A tyrosine on a β-strand is the landmark of this site on a bacterial DUF427 domain-containing protein. Around it lie leucines, a phenylalanine and a loop, with short helical turns rich in charged side chains alongside.

The target sequence: MTEQEHNAHVSPADAPYVAKVGGTVIARSDRAVILQEVSPRKTYPPVIYFPLEDVEQRHLLASDHHSFCPIKGDAGYYSLRTGGETLENAVWFYPDPLPMVAGVKGHVAFYPDRVTVEKV

The starting binder, a nanobody: QVQLVESGGGLVQAGGSLRLSCAASGFTVSRFSMYWYRQAPGKEREWVAAIYPRDGDTEYADSVKGRFTISRDNAKNTVYLQMNSLKPEDTAVYYCYVLLLGRYWGQGTQVTVSA

The two are predicted to dock like this:
């Protein structure tokens, strides 16, 4: 099997990370993982995945939204509630990730246009 | 394997009380948000109560606040819903749910409140 043009790689984060909405901390973890996705033409921005146990779960709402990625698998979603607002489907996860990205199992990620994710 | 088993439902007169139980296996109830939902005939499933990990803070829907109490027993890995001052509009199938990266619902337990 030759190297594929569309790849993803998961590695441990090199630092603790925090996820925030406004002034509210949604997650803080020293055990995050980073997913790096590449194509033949570009390298995508890295995505920080937080263990669910490190997320402030009172902010998460169940969602029936789902999607599929051919190299990552089936994705599930949560919405975020904070400050009287609901950010619909702002959180995603792969409950049974495909082998290339197995390291994101048990973790969630946040859309960066709605959630600030930064190193501590 | 994550499993949730509800029990304690039944027929009760208005003004009465019931305690529902949700026995959990495959995870530790104190580490994840645990919820009760209910679904009345012809209606969508609605949230009723939550108990949150670690400190055990609780939250309730307005329609049940002051009447229902969610709690947990970590030694038995079980979550409870104490339902007092029951009304006919509380008639529903009650479901236990865990926030654990997927859809982990119990089978439900029927609560019927007669006038």
């Amino acid at each position: 099997m030759t190297e594929q043009e569309h790849n993803a790689h998961v590695s441990p984060a090199d630092a603790p990370y925090v996820a925030k909405v406004g002034g509210t901390v949604i997650a803080r973890s020293d055990r995050a993982v980073i997913l790096q996705e590449v194509s033949p033409r570009k390298t995508y921005p890295p995505v920080i995945y937080f263990p669910l146990e490190d997320v402030e779960q009172r902010h998460l709402l169940a969602s029936d939204h789902h999607s599929f990625c051919p190299i990552k698998g089936d994705a599930g979603y949560y919405s975020l509630r904070t400050g009287g607002e609901t950010l619909e489907n702002a959180v995603w996860f792969y409950p049974d990730p495909l082998p290339m990205v197995a390291g994101v199992k048990g973790h969630v990620a946040f859309y960066p246009d709605r959630v600030t994710v930064e190193k501590v | 394997q994550v499993q949730l088993v509800e029990s304690g439902g039944g027929l009760v007169q208005a003004g009465g009380s019931l305690r529902l139980s949700c026995a959990a296996s495959g995870f530790t109830v104190s580490r994840f948000s645990m919820y009760w939902y209910r679904q009345a005939p012809g209606k969508e499933r609605e949230w009723v109560a939550a108990i949150y990990p670690r400190d055990g803070d609780t939250e309730y829907a307005d329609s049940v606040k002051g009447r229902f109490t969610i709690s947990r027993d970590n030694a038995k890995n079980t979550v409870y819903l104490q339902m007092n001052s029951l009304k006919p509009e509380d008639t529903a199938v009650y479901y236990c749910y865990v926030l654990l990266l997927g859809r982990y619902w119990g089978q439900g337990t029927q609560v019927t409140v007669s006038a």

Numbering runs sequentially along each chain and follows no antibody scheme. Every structure and binding effect described here was computed, not measured. Each trial altered the best design so far, called the template.

Introducing Tyr35Trp + Leu101Ala into the binder brought a decline in predicted binding. Neither the starting nanobody nor this CDR1 and CDR3 variant could be placed reliably on the target, so no contacts explained the decline.

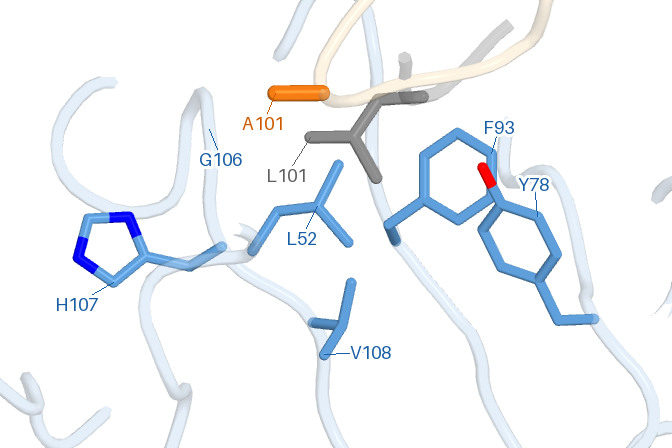
Leu101Ala near target Leu52, Tyr78 and Phe93, with the old side chain gray, the new one orange and target residues blue. In every panel, a dashed line is a polar contact in that particular model; only those that persist from model to model count as bonds in the text.

Leu101Phe made modelled binding stronger. The nanobody now took up a definite position, with the new CDR3 ring against target Leu52, Phe93 and Gly106. A broad, flat side chain probably covered this hydrophobic patch better than leucine had. This variant became the template.

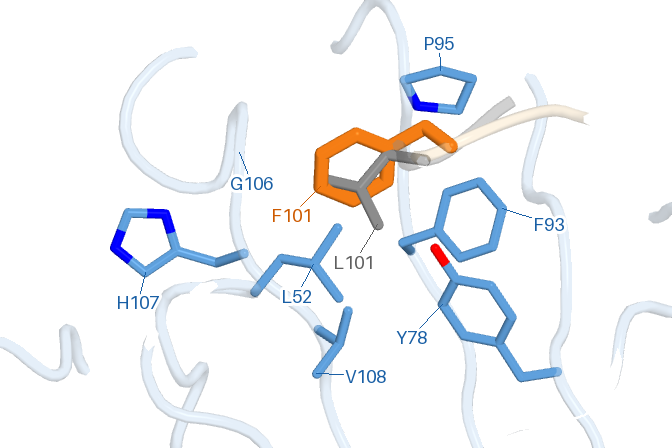
Leu101Phe beside target Leu52, Phe93 and Gly106.

The next trial examined Phe32Leu + Leu99Met, and computed binding was diminished. In the template, Phe32 of CDR1 had rested on target Leu52, Glu53 and Gln57, and Leu99 of CDR3 on target Leu61, Ala62 and Tyr78. The variant had no dependable placement. Both replacements were hydrophobic, suggesting that shape mattered at one position or both.

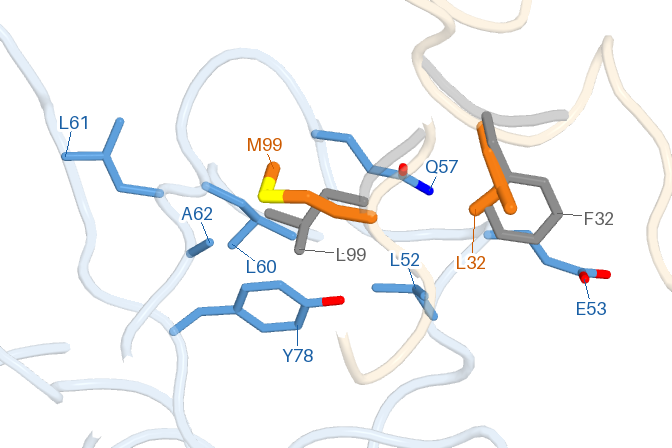
Phe32Leu + Leu99Met with target Leu52, Gln57, Leu61 and Tyr78.

For Arg103Glu, the prediction was a better binder. The CDR3 arginine had touched target Ala62 and formed a salt bridge with target Asp64, whereas glutamate kept only the Ala62 contact. The contacts did not explain why giving up an ion pair should help, but the substitution was carried forward.

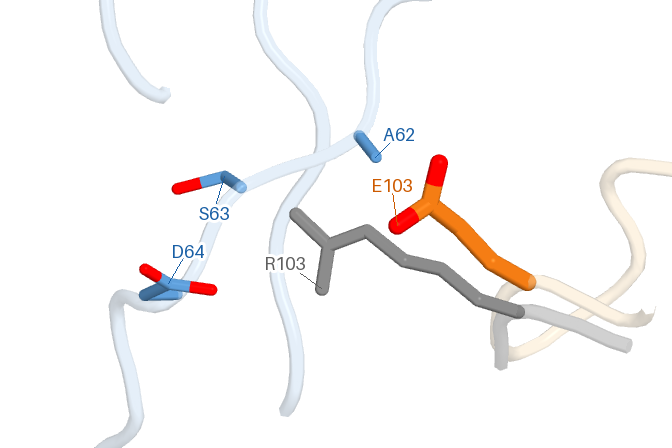
Arg103Glu alongside target Ala62, Ser63 and Asp64.

With Ser33Arg + Leu99Met came a steep decline in expected binding. Binder Ser33 had hydrogen-bonded through its backbone to target Gln57, and Leu99 had nestled among target Leu60, Leu61, Ala62 and Tyr78. No convincing complex remained. Arginine may have crowded the close approach of CDR1, though methionine could also have been responsible.

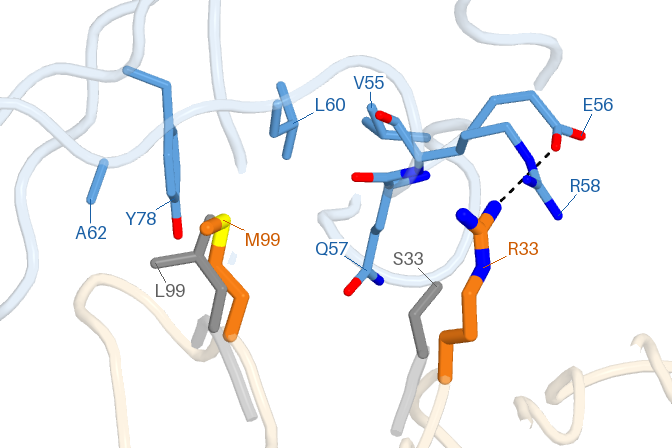
Ser33Arg + Leu99Met near target Gln57, Leu60 and Tyr78.

Phe32Leu + Tyr35Gly made predicted binding weaker. The smaller leucine still reached target Leu52 but lost Glu53 and Gln57. Binder Tyr35 had only grazed target Gln57 and Arg58, and glycine made no lasting contact. CDR2 gained contacts with target Arg81 and Gln57, apparently too little compensation for removing the two rings.

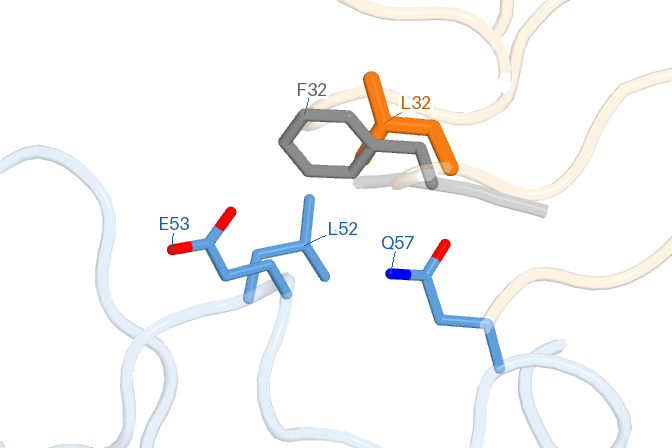
Phe32Leu facing target Leu52, Glu53 and Gln57.

When Arg31Lys + Tyr52Phe was examined, modelled binding was enhanced. In CDR1, Lys31 preserved arginine's packing and salt bridge with target Glu53 and added a backbone hydrogen bond to target Gln57. In CDR2, Phe52 lay against target Arg58 as tyrosine had, while binder Glu59 gained a salt bridge to that arginine. The added polar contacts may explain the gain, and both substitutions entered the template.

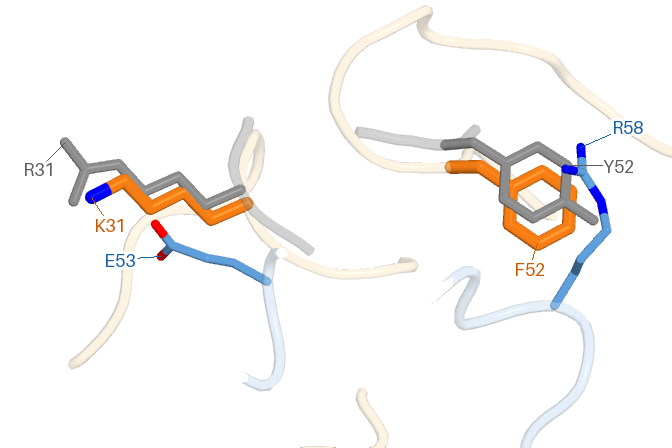
Arg31Lys + Tyr52Phe with target Glu53 and Arg58.

Ser33Ala + Arg54Lys came out as a better binder in the prediction. Ala33 retained the backbone bond to target Gln57, which needed no serine hydroxyl, and Lys54 of CDR2 retained the salt bridge to target Glu56. Meanwhile, the hydrogen bond to target Tyr78 passed from the backbone of binder Phe101 to that of Leu100, hinting that CDR3 had resettled. Neither substitution could be credited alone, and both were kept.

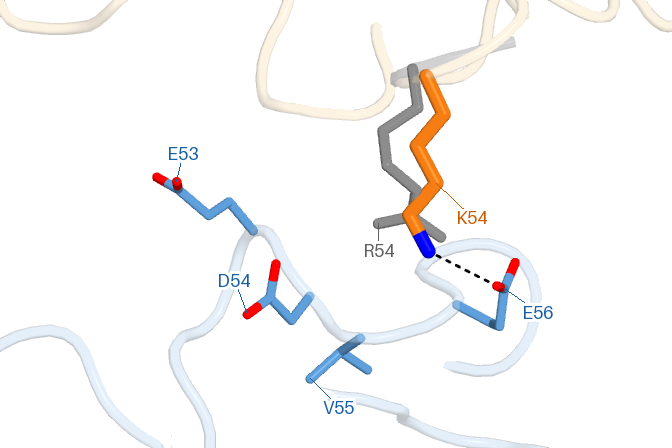
Arg54Lys beside target Glu53, Asp54 and Glu56.

Introducing Leu100Gly produced a large drop in computed binding. The backbone bond from this CDR3 position to target Tyr78 survived, so the contacts offered no explanation. Glycine may have loosened the loop that presents the binder's Leu99 and Phe101.

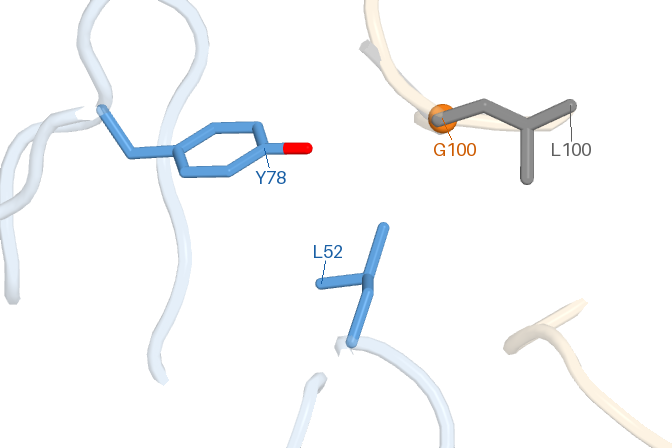
Leu100Gly near target Leu52 and Tyr78.

Tyr97Asp + Leu100Ile made expected binding much weaker. Binder Tyr97 had brushed target Ala62, while aspartate found no stable partner. Ile100 lost the backbone bond to target Tyr78 and only skimmed that residue and Leu52. Either the new charge or the β-branched side chain could have distorted CDR3.

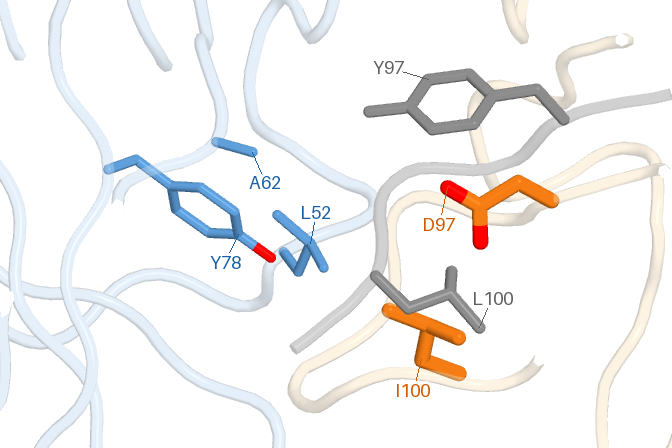
Tyr97Asp + Leu100Ile with target Leu52, Ala62 and Tyr78.

The reversion Phe52Tyr was examined next, and predicted binding was essentially unaffected. Either ring leaned on target Arg58, although binder Glu59 lost its salt bridge to that residue. The hydroxyl and this bridge therefore seemed to matter little, pointing to Arg31Lys as the likelier source of the earlier gain. The template kept Phe52.

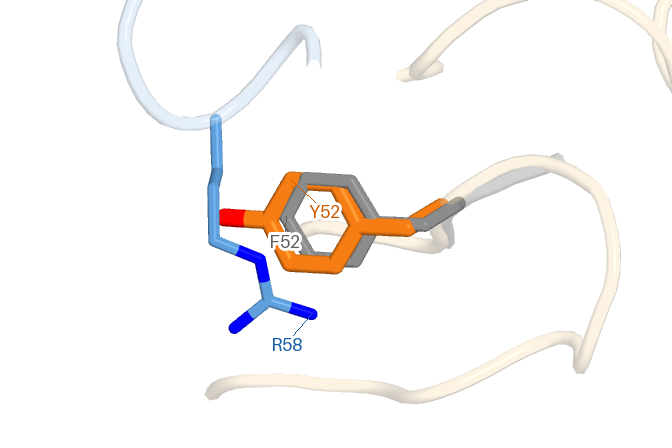
Phe52Tyr next to target Arg58.

For Leu99Lys + Glu103Leu, the forecast was a far poorer binder. Binder Leu99 had occupied the patch around target Leu60, Leu61 and Tyr78, with Glu103 against target Ala62, but the variant could not be positioned with confidence. Burying a lysine charge among nonpolar groups was a plausible cause, though it was not tested separately.

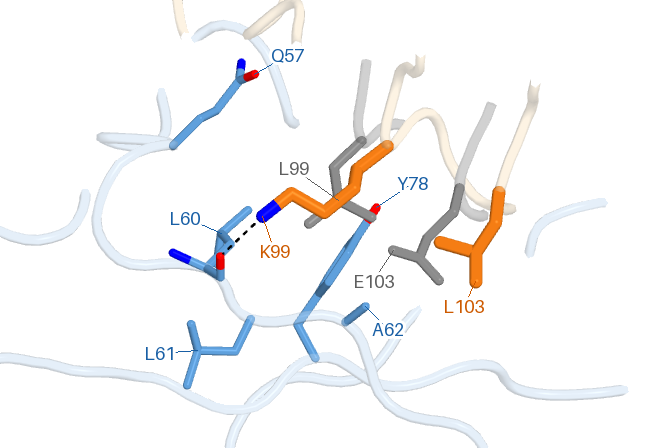
Leu99Lys + Glu103Leu near target Leu60, Leu61, Ala62 and Tyr78.

Putting in Ala33Asn + Phe101Tyr gave a sharp fall in modelled binding. The template's backbone bond to target Gln57 and its ring packing against target Leu52, Phe93 and Gly106 gave way to an uncertain placement. Asparagine may have been too bulky, or the tyrosine hydroxyl too polar for that patch.

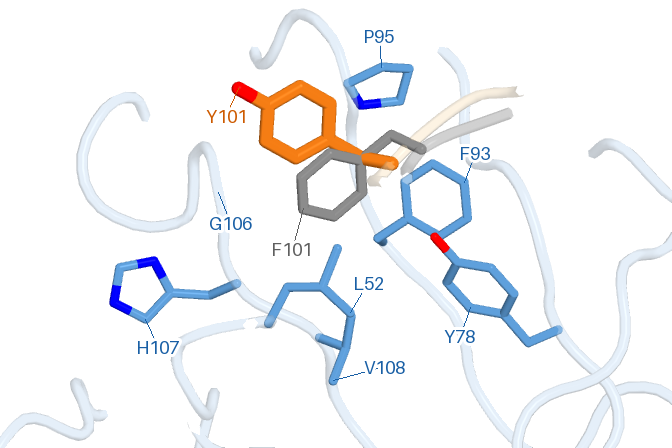
Phe101Tyr among target Leu52, Phe93 and Gly106.

Leu99Tyr made computed binding far weaker. Tyrosine held on to target Ala62 and Tyr78 but lost Leu60 and Leu61. It hydrogen-bonded to the backbones of target Ser63 and Tyr77, and through its own backbone to Tyr78. Elsewhere in the binder, Pro53 met target Gln57, Leu100 lost its bond to Tyr78, and Glu103 left Ala62. The new hydrogen bonds apparently could not replace leucine's snug fit.

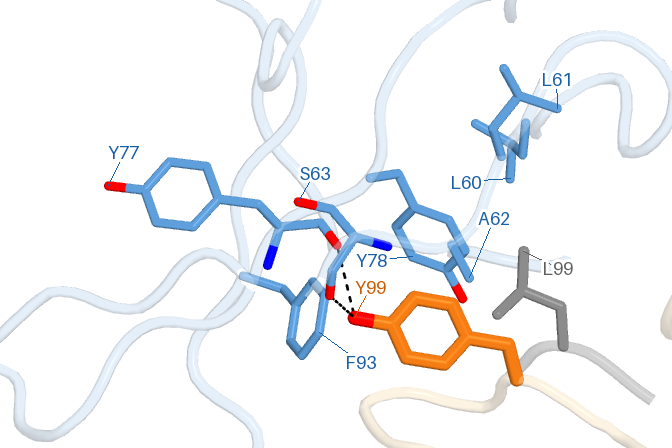
Leu99Tyr with target Leu60, Leu61, Ser63, Tyr77 and Tyr78.

In the trial of Lys31Gln + Phe32Leu, expected binding was greatly diminished. Neutral Gln31 kept the packing and backbone bond but forfeited the salt bridge to target Glu53, and Leu32 again reached only target Leu52. In CDR3, Leu99 lost target Leu61, while Phe101 touched target His107 and took over the Tyr78 bond from Leu100. A poorer grip by CDR1 may thus have shifted the whole interface.

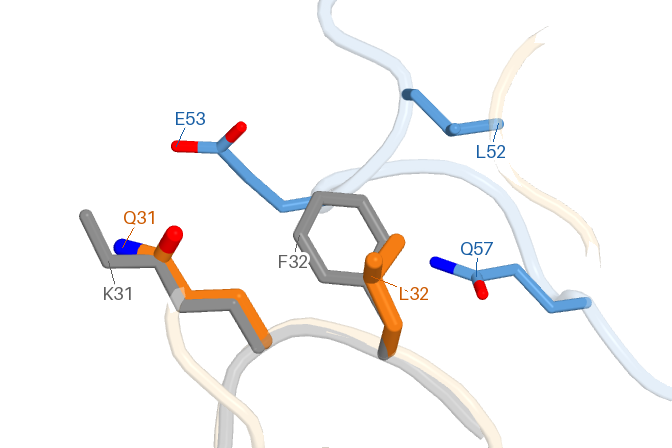
Lys31Gln + Phe32Leu facing target Leu52, Glu53 and Gln57.

Phe32Gln + Tyr35Leu was predicted to be a much worse binder. The template had set Phe32 against target Leu52, Glu53 and Gln57, with Tyr35 at the fringe of the interface, and the variant found no reliable orientation. Every variant lacking Phe32 fared worse, which suggested that the ring mattered, although each carried a second substitution.

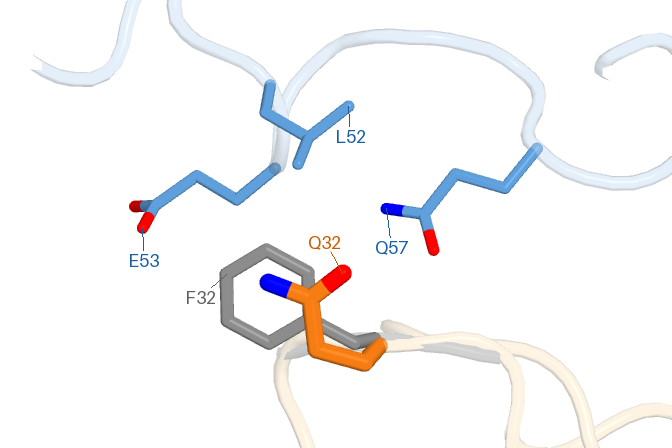
Phe32Gln, laid onto the earlier design's pose, with target Leu52, Glu53 and Gln57.

The best design overall carried Arg31Lys + Ser33Ala + Tyr52Phe + Arg54Lys + Leu101Phe + Arg103Glu. It had a confidently modelled interface and far better predicted binding than the starting nanobody.

Its sequence: QVQLVESGGGLVQAGGSLRLSCAASGFTVSKFAMYWYRQAPGKEREWVAAIFPKDGDTEYADSVKGRFTISRDNAKNTVYLQMNSLKPEDTAVYYCYVLLFGEYWGQGTQVTVSA

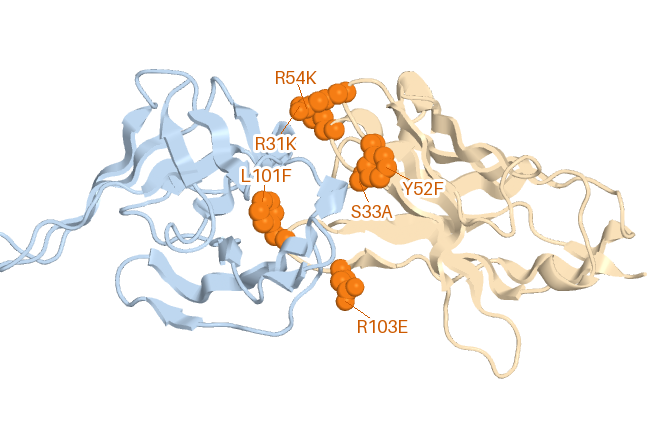
The whole final complex, with the target pale blue, the binder pale orange and side chains that differ from the start as orange spheres.

Against this target, the predictions favored hydrophobic anchors of the proper shape in CDR3: phenylalanine at 101 against target Leu52, Phe93 and Gly106, and leucine at 99 against target Leu60, Leu61, Ala62 and Tyr78. Between them they preferred leucine at 100, its backbone bonded to Tyr78. In CDR1 they favored phenylalanine at 32 and a small residue at 33, close to target Gln57. Binder lysines at 31 and 54 answered target Glu53 and Glu56, either phenylalanine or tyrosine served at binder position 52, and glutamate was preferred to arginine at 103.

The clearest things to avoid in the binder were tyrosine at 99 and glycine at 100. Paired substitutions also argued, less directly, against methionine or lysine at 99, isoleucine at 100, tyrosine at 101, larger residues at 33, and removing the charge at 31 or the rings at 32, 35 and 97. Extra polar contacts did not rescue predicted binding when they came at the expense of close packing.